# Editing a minibinder against 7,8-dihydroneopterin aldolase

The target was 7,8-dihydroneopterin aldolase from a Bacteroidales bacterium.

Target sequence: MKSKIILSGMEFYAFHGCYNEEKEIGTRFKVDVVLRGDFEKAAKRDDLSQTVNYQSVYNDIKQIMSKSANIIESVAYQIIKTLKDKYPLVEKVEVTVYKLNPSLGGKTAWVAVELKS

Starting binder: GGEELSYYELIKYAENDPRLSRLILEFIEEEIKKNGEVLDALEVRRKHKEFLERRGYPLPAKDAHALFRYFAEKNYDVQKIREKGKMKIVLRRR

The two are predicted to dock like this:
């Protein structure tokens, strides 16, 4: 049975960017994550050992977001790599990293990068 | 242990303290009054940190600024622009 665990709308204040002022000032970010796998055993057995601890996943993402990167593609890549390495029940990871209110010269709500493993 | 506040915890810390919330909103209105709707991002960060510290809320500059951004974006239309290599925060009333 295909199933997924969704962590949606995780908000962070972080310092990703190429310009020195972006790295110093920071801005708001949002992260969406979808973890794909088969969690049927956990559901049938009410068994935490057969699923993914989403509190742990959130903490991993928080830690990654706390380390400044130059581009959000690298942030998304690091999230995918970390989650696939740490959670063997996860078959695929989909990540979207949003930089809110980007400085593009016009009013833009966000720019985002989506990566899928 | 002594962990740093997450962004969520920082927001809750401010929202759950009516005095702190009011002070942040007062700071934003005062800055708009003095400097207009276009604020220098580095100066606002420094000023807000100092403003809160003098009023009993000694926060790191990054946390003080995260709170400024949260409350500003909640109450105004916020745009960031770059002007001659400097980041400006534009605040417009809805």
């Amino acid at each position: 049975m295909k199933s997924k665990i969704i962590l949606s709308g995780m908000e962070f204040y972080a310092f990703h960017g190429c310009y020195n002022e972006e790295k110093e000032i920071g801005t708001r970010f949002k992260v969406d994550v979808v973890l794909r796998g088969d969690f049927e055993k956990a559901a049938k057995r009410d068994d935490l050992s057969q699923t993914v601890n989403y509190q742990s996943v959130y903490n991993d993402i928080k830690q990654i977001m706390s380390k400044s990167a130059n581009i959000i593609e690298s942030v998304a890549y690091q999230i995918i790599k970390t989650l696939k390495d740490k959670y063997p029940l996860v078959e695929k990871v989909e990540v979207t990293v949003y930089k809110l209110n980007p400085s593009l010269g016009g009013k833009t709500a966000w720019v985002a990068v989506e990566l899928k493993s | 242990g002594g962990e740093e506040l997450s962004y969520y915890e920082l927001i809750k810390y401010a929202e759950n303290d009516p005095r702190l919330s009011r002070l942040i909103l007062e700071f934003i209105e005062e800055e708009i009054k003095k400097n207009g709707e276009v604020l220098d991002a580095l100066e606002v960060r420094r000023k807000h940190k100092e403003f809160l510290e003098r009023r009993g809320y000694p926060l790191p500059a990054k946390d003080a600024h995260a709170l400024f951004r949260y409350f500003a974006e909640k109450n105004y239309d916020v745009q960031k622009i770059r002007e001659k290599g400097k980041m400006k925060i534009v605040l417009r009333r809805r």

All structures and outcomes here were computed, not measured.

## Tyrosine in place of Arg82, leucine in place of Met87

With these two binder edits, the complex was predicted to hold about as before, so the starting design remained the baseline. Both strand positions kept their roles. Tyr82 still lay against target Tyr19 and added Ser103, while Leu87 preserved the backbone hydrogen bond to target Glu21 and the packing on Ile25.

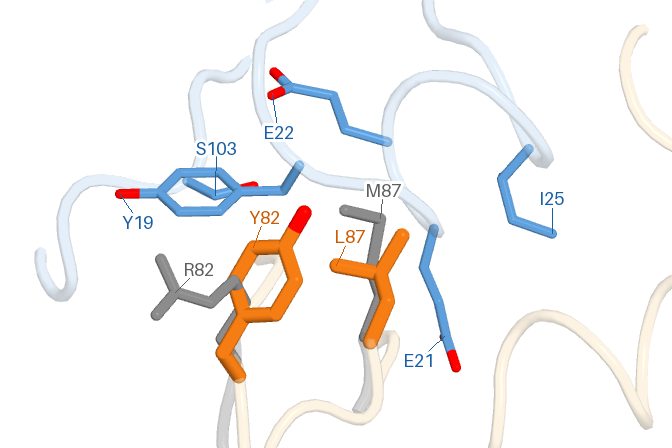
Leu87 and Tyr82 (orange) over the old side chains (gray), with target Tyr19, Glu21, Ile25 and Ser103 (blue). In every panel, a dashed line is a polar contact in that particular model; the text follows the consensus of the predictions, so the two can differ.

## Lysine in place of Arg69, glutamate in place of Asp77

Bearing these substitutions, the binder was predicted to bind less strongly, and they were dropped. Lys69, on helix 4, still touched target Tyr13 but hydrogen-bonded to the Gly26 backbone instead of Thr27. Glu77 kept the salt bridge to target Lys107. Both charges were conserved, so side-chain shape or reach may have mattered.

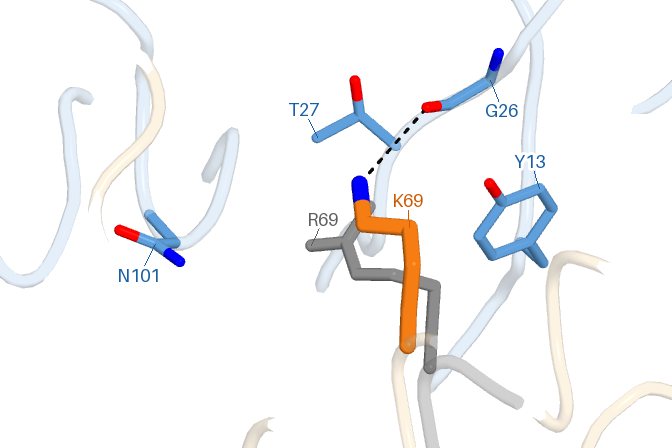
Lysine in place of Arg69, with target Tyr13, Gly26 and Thr27.

## Aspartate in place of Tyr8, glutamine in place of Leu42, methionine in place of Lys80

This mutant outperformed the baseline in predicted binding and replaced it. On helix 1, where Tyr8 had made no lasting contact, Asp8 hydrogen-bonded to target Tyr58. Gln42, on helix 3, kept leucine's packing against target Glu21 and Ile25 and formed a hydrogen bond to Glu24. Met80 gave up a bond to target Thr27 and only grazed the Asn101–Ser103 loop. The new polar pairings plausibly outweighed that loss.

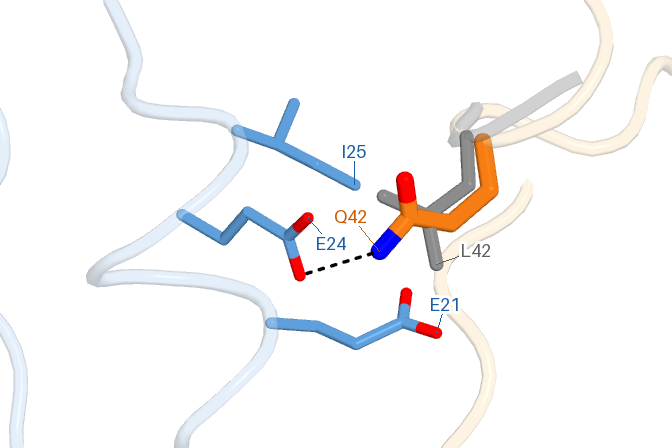
Glutamine in place of Leu42, with target Glu21, Glu24 and Ile25.

## Glutamate in place of Arg69, serine in place of Glu73, methionine in place of Arg82

Checked in silico, this combination looked like a downgrade and was set aside. Glu69 bonded to target Thr27 and Asn101 but left Tyr13. Ser73, also on helix 4, offered target Arg28 a neutral hydrogen bond where there had been a salt bridge. Met82 still touched target Tyr19 but no longer bonded to it. Any of these losses could have contributed.

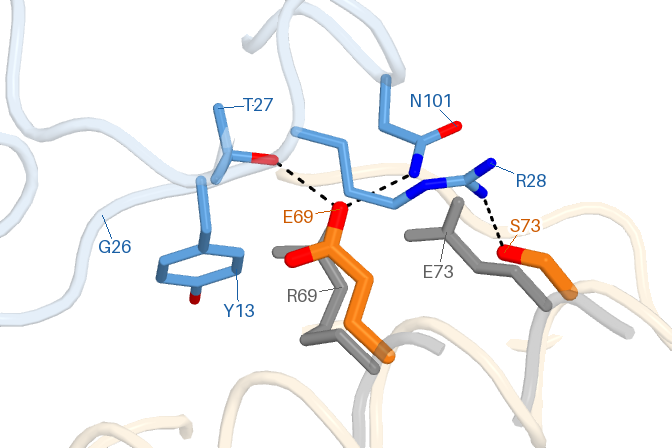
Glutamate and serine in place of Arg69 and Glu73, with target Tyr13, Thr27, Arg28 and Asn101.

## Glutamate in place of Ser6, tyrosine in place of Asp77

Predicted affinity fell below the baseline, which stayed. Glu6, in the loop before helix 1, gained a salt bridge to target Lys62. On strand 2, Tyr77 lost the one to target Lys107 and scarcely reached that residue. This exchange of one charge pair for another did not clearly explain the decline.

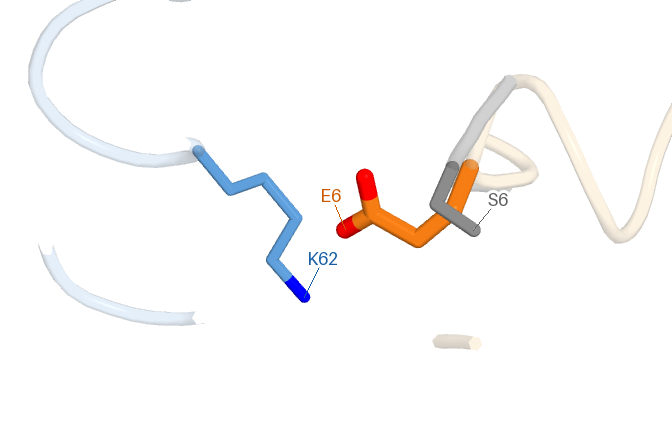
Glutamate in place of Ser6, with target Lys62.

## Lysine in place of Arg69, glutamate in place of Gln79, isoleucine in place of Met80

Once these edits were in, the modelled binder held the target far more loosely, and none was kept. Lys69 retained target Tyr13 and Thr27, Glu79 stayed against Lys107, and Ile80 settled on Asn101. Binder Gln42 slipped off target Glu21, but the contacts hardly accounted for so large a drop.

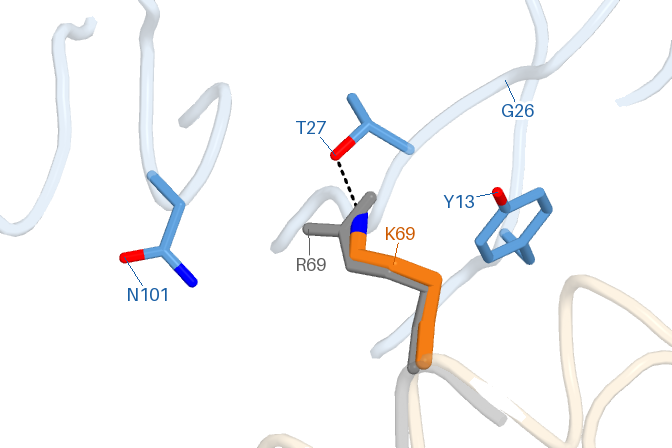
Lysine in place of Arg69, with target Tyr13 and Thr27.

## Arginine in place of Tyr7, isoleucine in place of Val78

Owing to this pair, the predicted complex weakened, and the baseline stood. Tyr7, on helix 1, had covered target Glu11, Phe12 and Tyr13 and hydrogen-bonded to Arg28. Arg7 kept only Tyr13 and added Phe15, while Ile78 remained peripheral. A flexible cation probably suited this partly aromatic strand less well than tyrosine's ring.

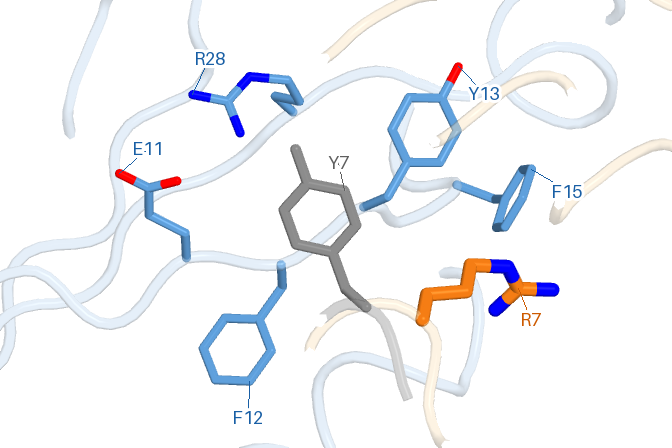
Arginine in place of Tyr7, with target Glu11, Phe12, Tyr13, Phe15 and Arg28.

## Isoleucine in place of Ala66, threonine in place of Met80

Carrying these substitutions, the binder was expected to bind much less strongly, and both were discarded. Ile66, on helix 4, met target Tyr13 as alanine had, and Thr80 rested on Ser103. Elsewhere, binder Tyr7 lost target Glu11 and Phe12, and binder Glu73 lost its bond to Asn101. Extra bulk at 66 may have pushed neighbouring contacts apart.

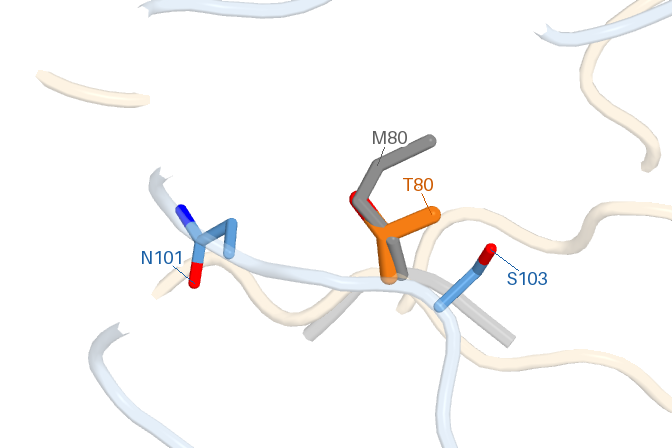
Threonine in place of Met80, with target Asn101 and Ser103.

## Leucine in place of Glu73, aspartate in place of Gln79

The baseline was predicted to be a far better binder than this mutant and was retained. Leu73 could lie against target Arg28 but could form neither the salt bridge to it nor the hydrogen bond to Asn101. Asp79 still touched target Lys107. Removing the acid opposite Arg28 seemed the likelier cause.

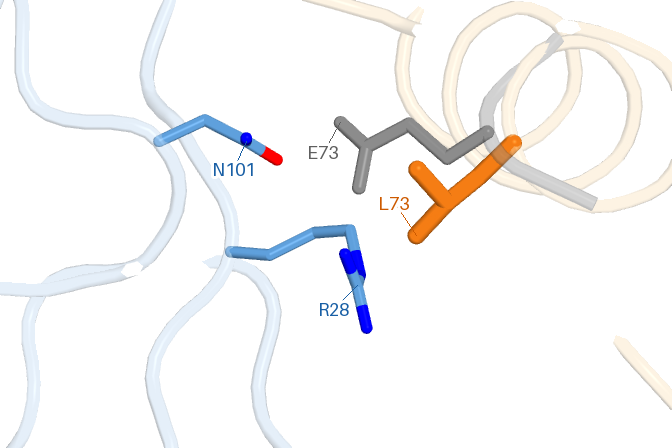
Leucine in place of Glu73, with target Arg28 and Asn101.

## Isoleucine in place of Arg69, tryptophan in place of Glu73

In silico, this pair looked like a step down and went no further. Ile69 contacted target Tyr13 and Arg28, and Trp73 covered Arg28 and Asn101, but the hydrogen bonds and salt bridge from these positions disappeared. Hydrophobic packing apparently made a poor substitute on this polar patch.

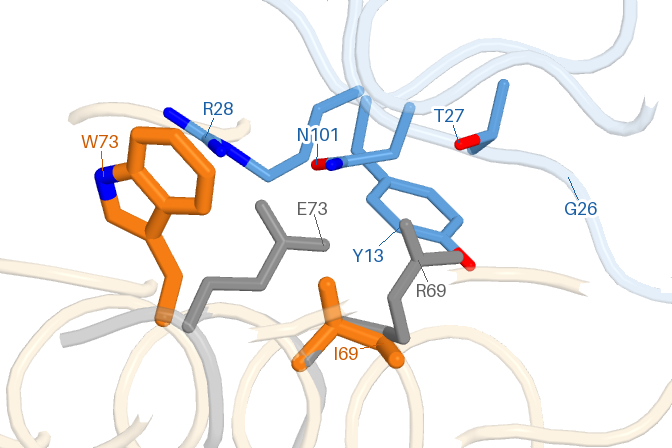
Isoleucine and tryptophan in place of Arg69 and Glu73, with target Tyr13, Thr27, Arg28 and Asn101.

## Arginine in place of Gln42, methionine in place of Arg69, lysine in place of Met80

Computed affinity stayed near the baseline, which was kept. Arg42 traded its packing and hydrogen bond for a salt bridge with target Glu24, and Lys80 leaned on Ser103. Met69 lost the bond to target Thr27 and only brushed Tyr13. Arg69 was thus replaceable in this combination, perhaps because the new salt bridge compensated.

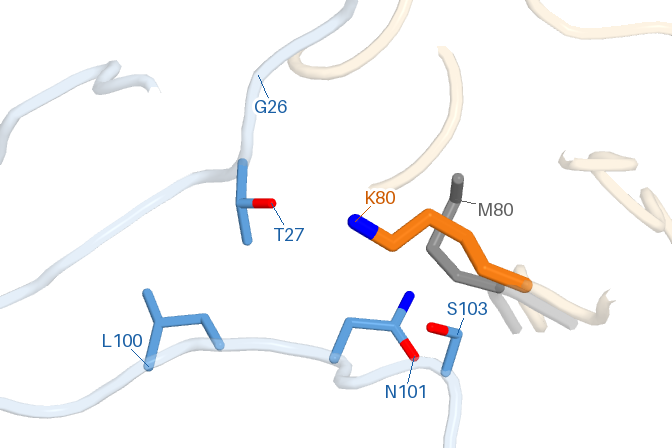
Lysine in place of Met80, with target Asn101 and Ser103.

## Tryptophan in place of Tyr7, histidine in place of Arg45, leucine in place of Met87

With these edits installed, the binder was predicted to bind far more loosely, so they were abandoned. Trp7 touched target Tyr13 and Arg28 but lost Glu11, Phe12 and the hydrogen bond. His45, on helix 3, shorter than arginine and mostly neutral, lost the salt bridge to target Glu24. Leu87 kept only its packing on target Glu21. Since Leu87 had been tolerated earlier, suspicion fell on the other two.

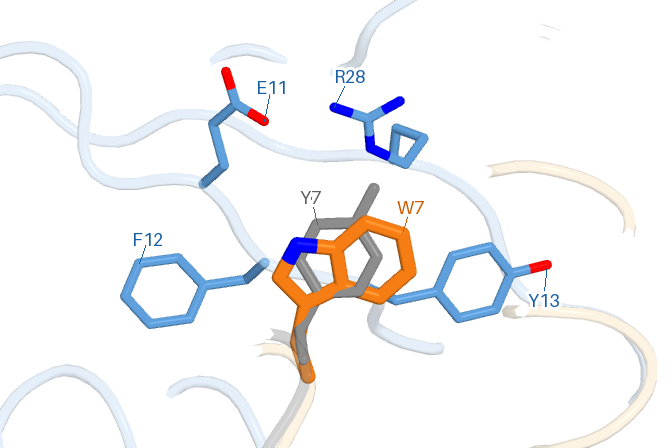
Tryptophan in place of Tyr7, with target Glu11, Phe12, Tyr13 and Arg28.

## Isoleucine in place of Gln42, arginine in place of Gln79, tyrosine in place of Ile81

These edits left the modelled complex about as strong, and the baseline unchanged. Ile42 packed against target Glu21, Glu24 and Ile25 without a hydrogen bond. Arg79 added target Gly106 to its Lys107 contact, and Tyr81 merely skimmed Ser103 and Gly105. These positions appeared to accept varied chemistry.

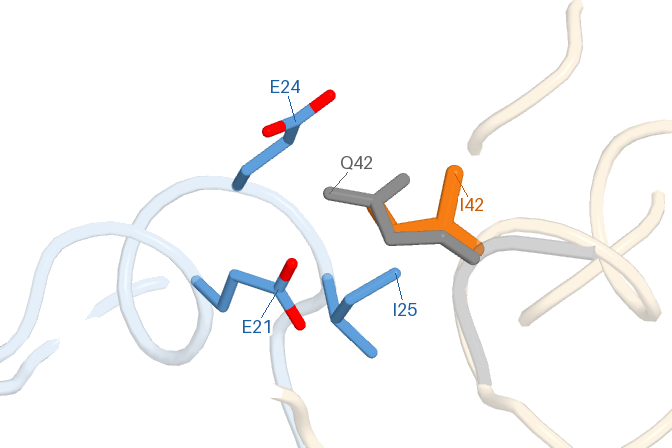
Isoleucine in place of Gln42, with target Glu21, Glu24 and Ile25.

## Histidine in place of Arg45, tryptophan in place of Ala66

Bearing this pair, the binder was predicted to bind far less strongly and was not pursued. No reliable bound arrangement emerged, so new contacts could not be read. The salt bridge from binder Arg45 to target Glu24 was presumably gone, and tryptophan may not have fitted where alanine had met target Tyr13.

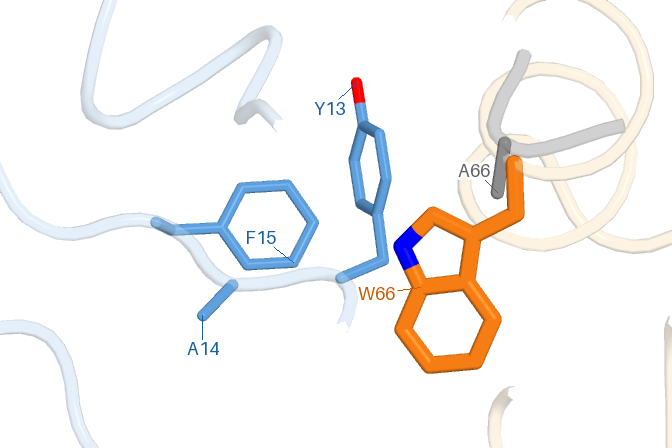
Tryptophan in place of Ala66, laid onto the earlier design's pose, with target Tyr13, Ala14 and Phe15.

## Leucine in place of Ala66, methionine in place of Gln79, isoleucine in place of Lys86

The baseline far outperformed this mutant in predicted binding and stayed. Met79 lay on target Gly106 and Lys107, and Ile86, on strand 3, lost a faint contact with Glu21. Leu66 touched target Tyr13, while binder Tyr7 again came off Phe12. Every enlargement of Ala66 had accompanied a large loss, suggesting little room there.

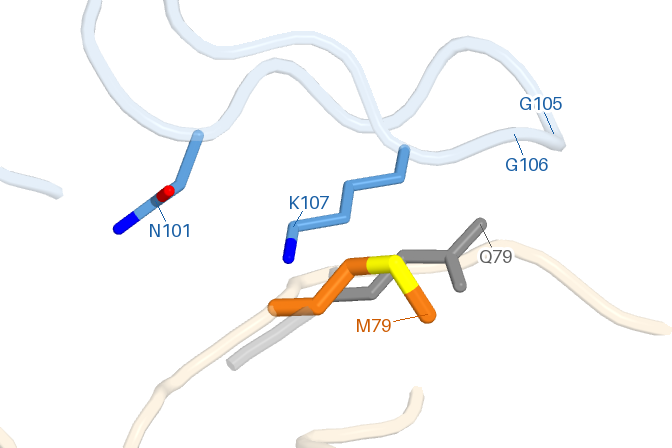
Methionine in place of Gln79, with target Gly106 and Lys107.

## Tryptophan in place of Asp77, leucine in place of Met87

Checked in silico, this pair looked like a wash and was not carried forward. Leu87 reproduced methionine's contacts. Trp77 exchanged the salt bridge with target Lys107 for packing against it, and binder Val78 gained a backbone hydrogen bond to the same lysine. The charge pair therefore seemed replaceable.

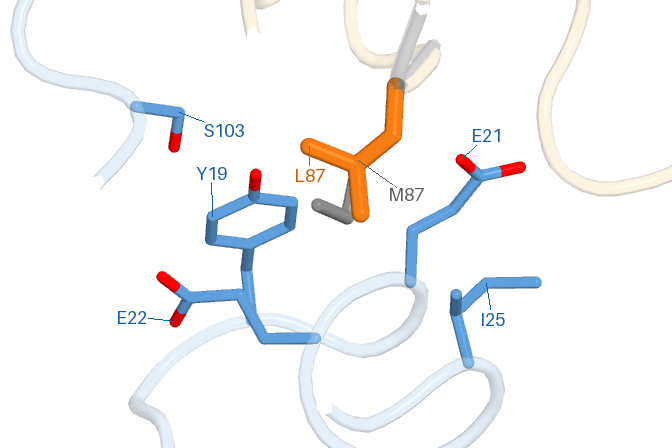
Leucine in place of Met87, with target Glu21 and Ile25.

## Tryptophan in place of Ser6, arginine in place of Lys62

Predicted affinity improved, and this mutant became the baseline. Ser6 had only grazed target Lys62, whereas Trp6 spread over Lys62, Gln63 and Ser66 on a target helix. Binder Asp8 also gained packing on target Tyr58 and a salt bridge to target Lys62. On helix 4, binder Arg62 rested on target Phe15 as lysine had. The broad indole ring was the likelier contributor, though it was not tested alone.

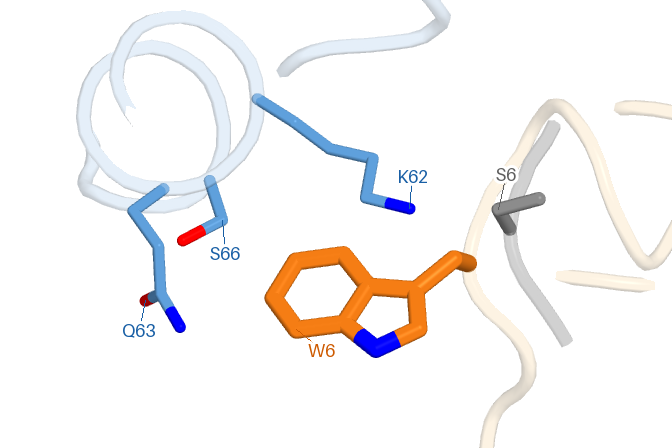
Tryptophan in place of Ser6, with target Lys62, Gln63 and Ser66.

## Glutamate in place of Val38, aspartate in place of Glu73, glutamate in place of Gln79

Once these edits were made, the binder was predicted to bind more tightly, and they were kept. Asp73 preserved the salt bridge to target Arg28, Glu79 stayed against Lys107, and Glu38, on strand 1, made no lasting contact. Binder Arg69 and the Val78 backbone gained hydrogen bonds to target Asn101, although binder His65 left Ile25 and Met87 lost its backbone bond to Glu21. The shorter acid may have let the Asn101 loop sit closer. Glu79 had also appeared in a much weaker mutant, so its role remained uncertain.

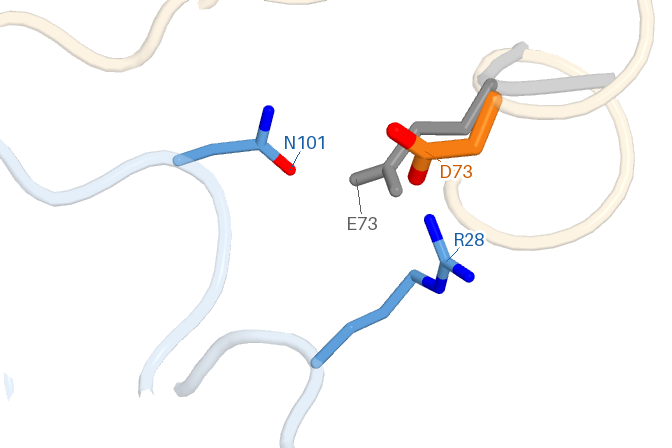
Aspartate in place of Glu73, with target Arg28 and Asn101.

## The final design

That mutant was the best overall, with a confidently modelled interface and far better predicted binding than the start. It carried Trp6, Asp8, Glu38, Gln42, Arg62, Asp73, Glu79 and Met80.

Final binder: GGEELWYDELIKYAENDPRLSRLILEFIEEEIKKNGEELDAQEVRRKHKEFLERRGYPLPARDAHALFRYFADKNYDVEMIREKGKMKIVLRRR

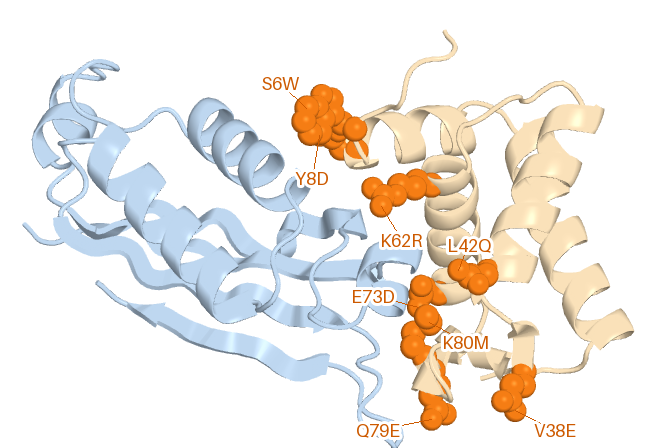
The final complex, with the target pale blue, the binder pale orange and side chains differing from the start as orange spheres.

## What the target wanted from a binder

Edits always came in groups, so each preference was an inference. The predictions favored tyrosine at binder position 7 across target Glu11–Tyr13, alanine at 66 against Tyr13, arginine at 45 paired with Glu24, and an acid at 73 facing Arg28. They also favored tryptophan at 6 and aspartate at 8 against the target helix bearing Tyr58 and Lys62.

Arginine at binder position 69, touching target Tyr13, Thr27 and Asn101, was the safest choice, although one methionine mutant held level. Binder positions 42, 77, 82 and 87 each accepted some alternatives.

The predictions disfavored bulk at 66, an uncharged residue at 73, histidine at 45, arginine or tryptophan at 7 and, less clearly, a β-branched side chain at 80.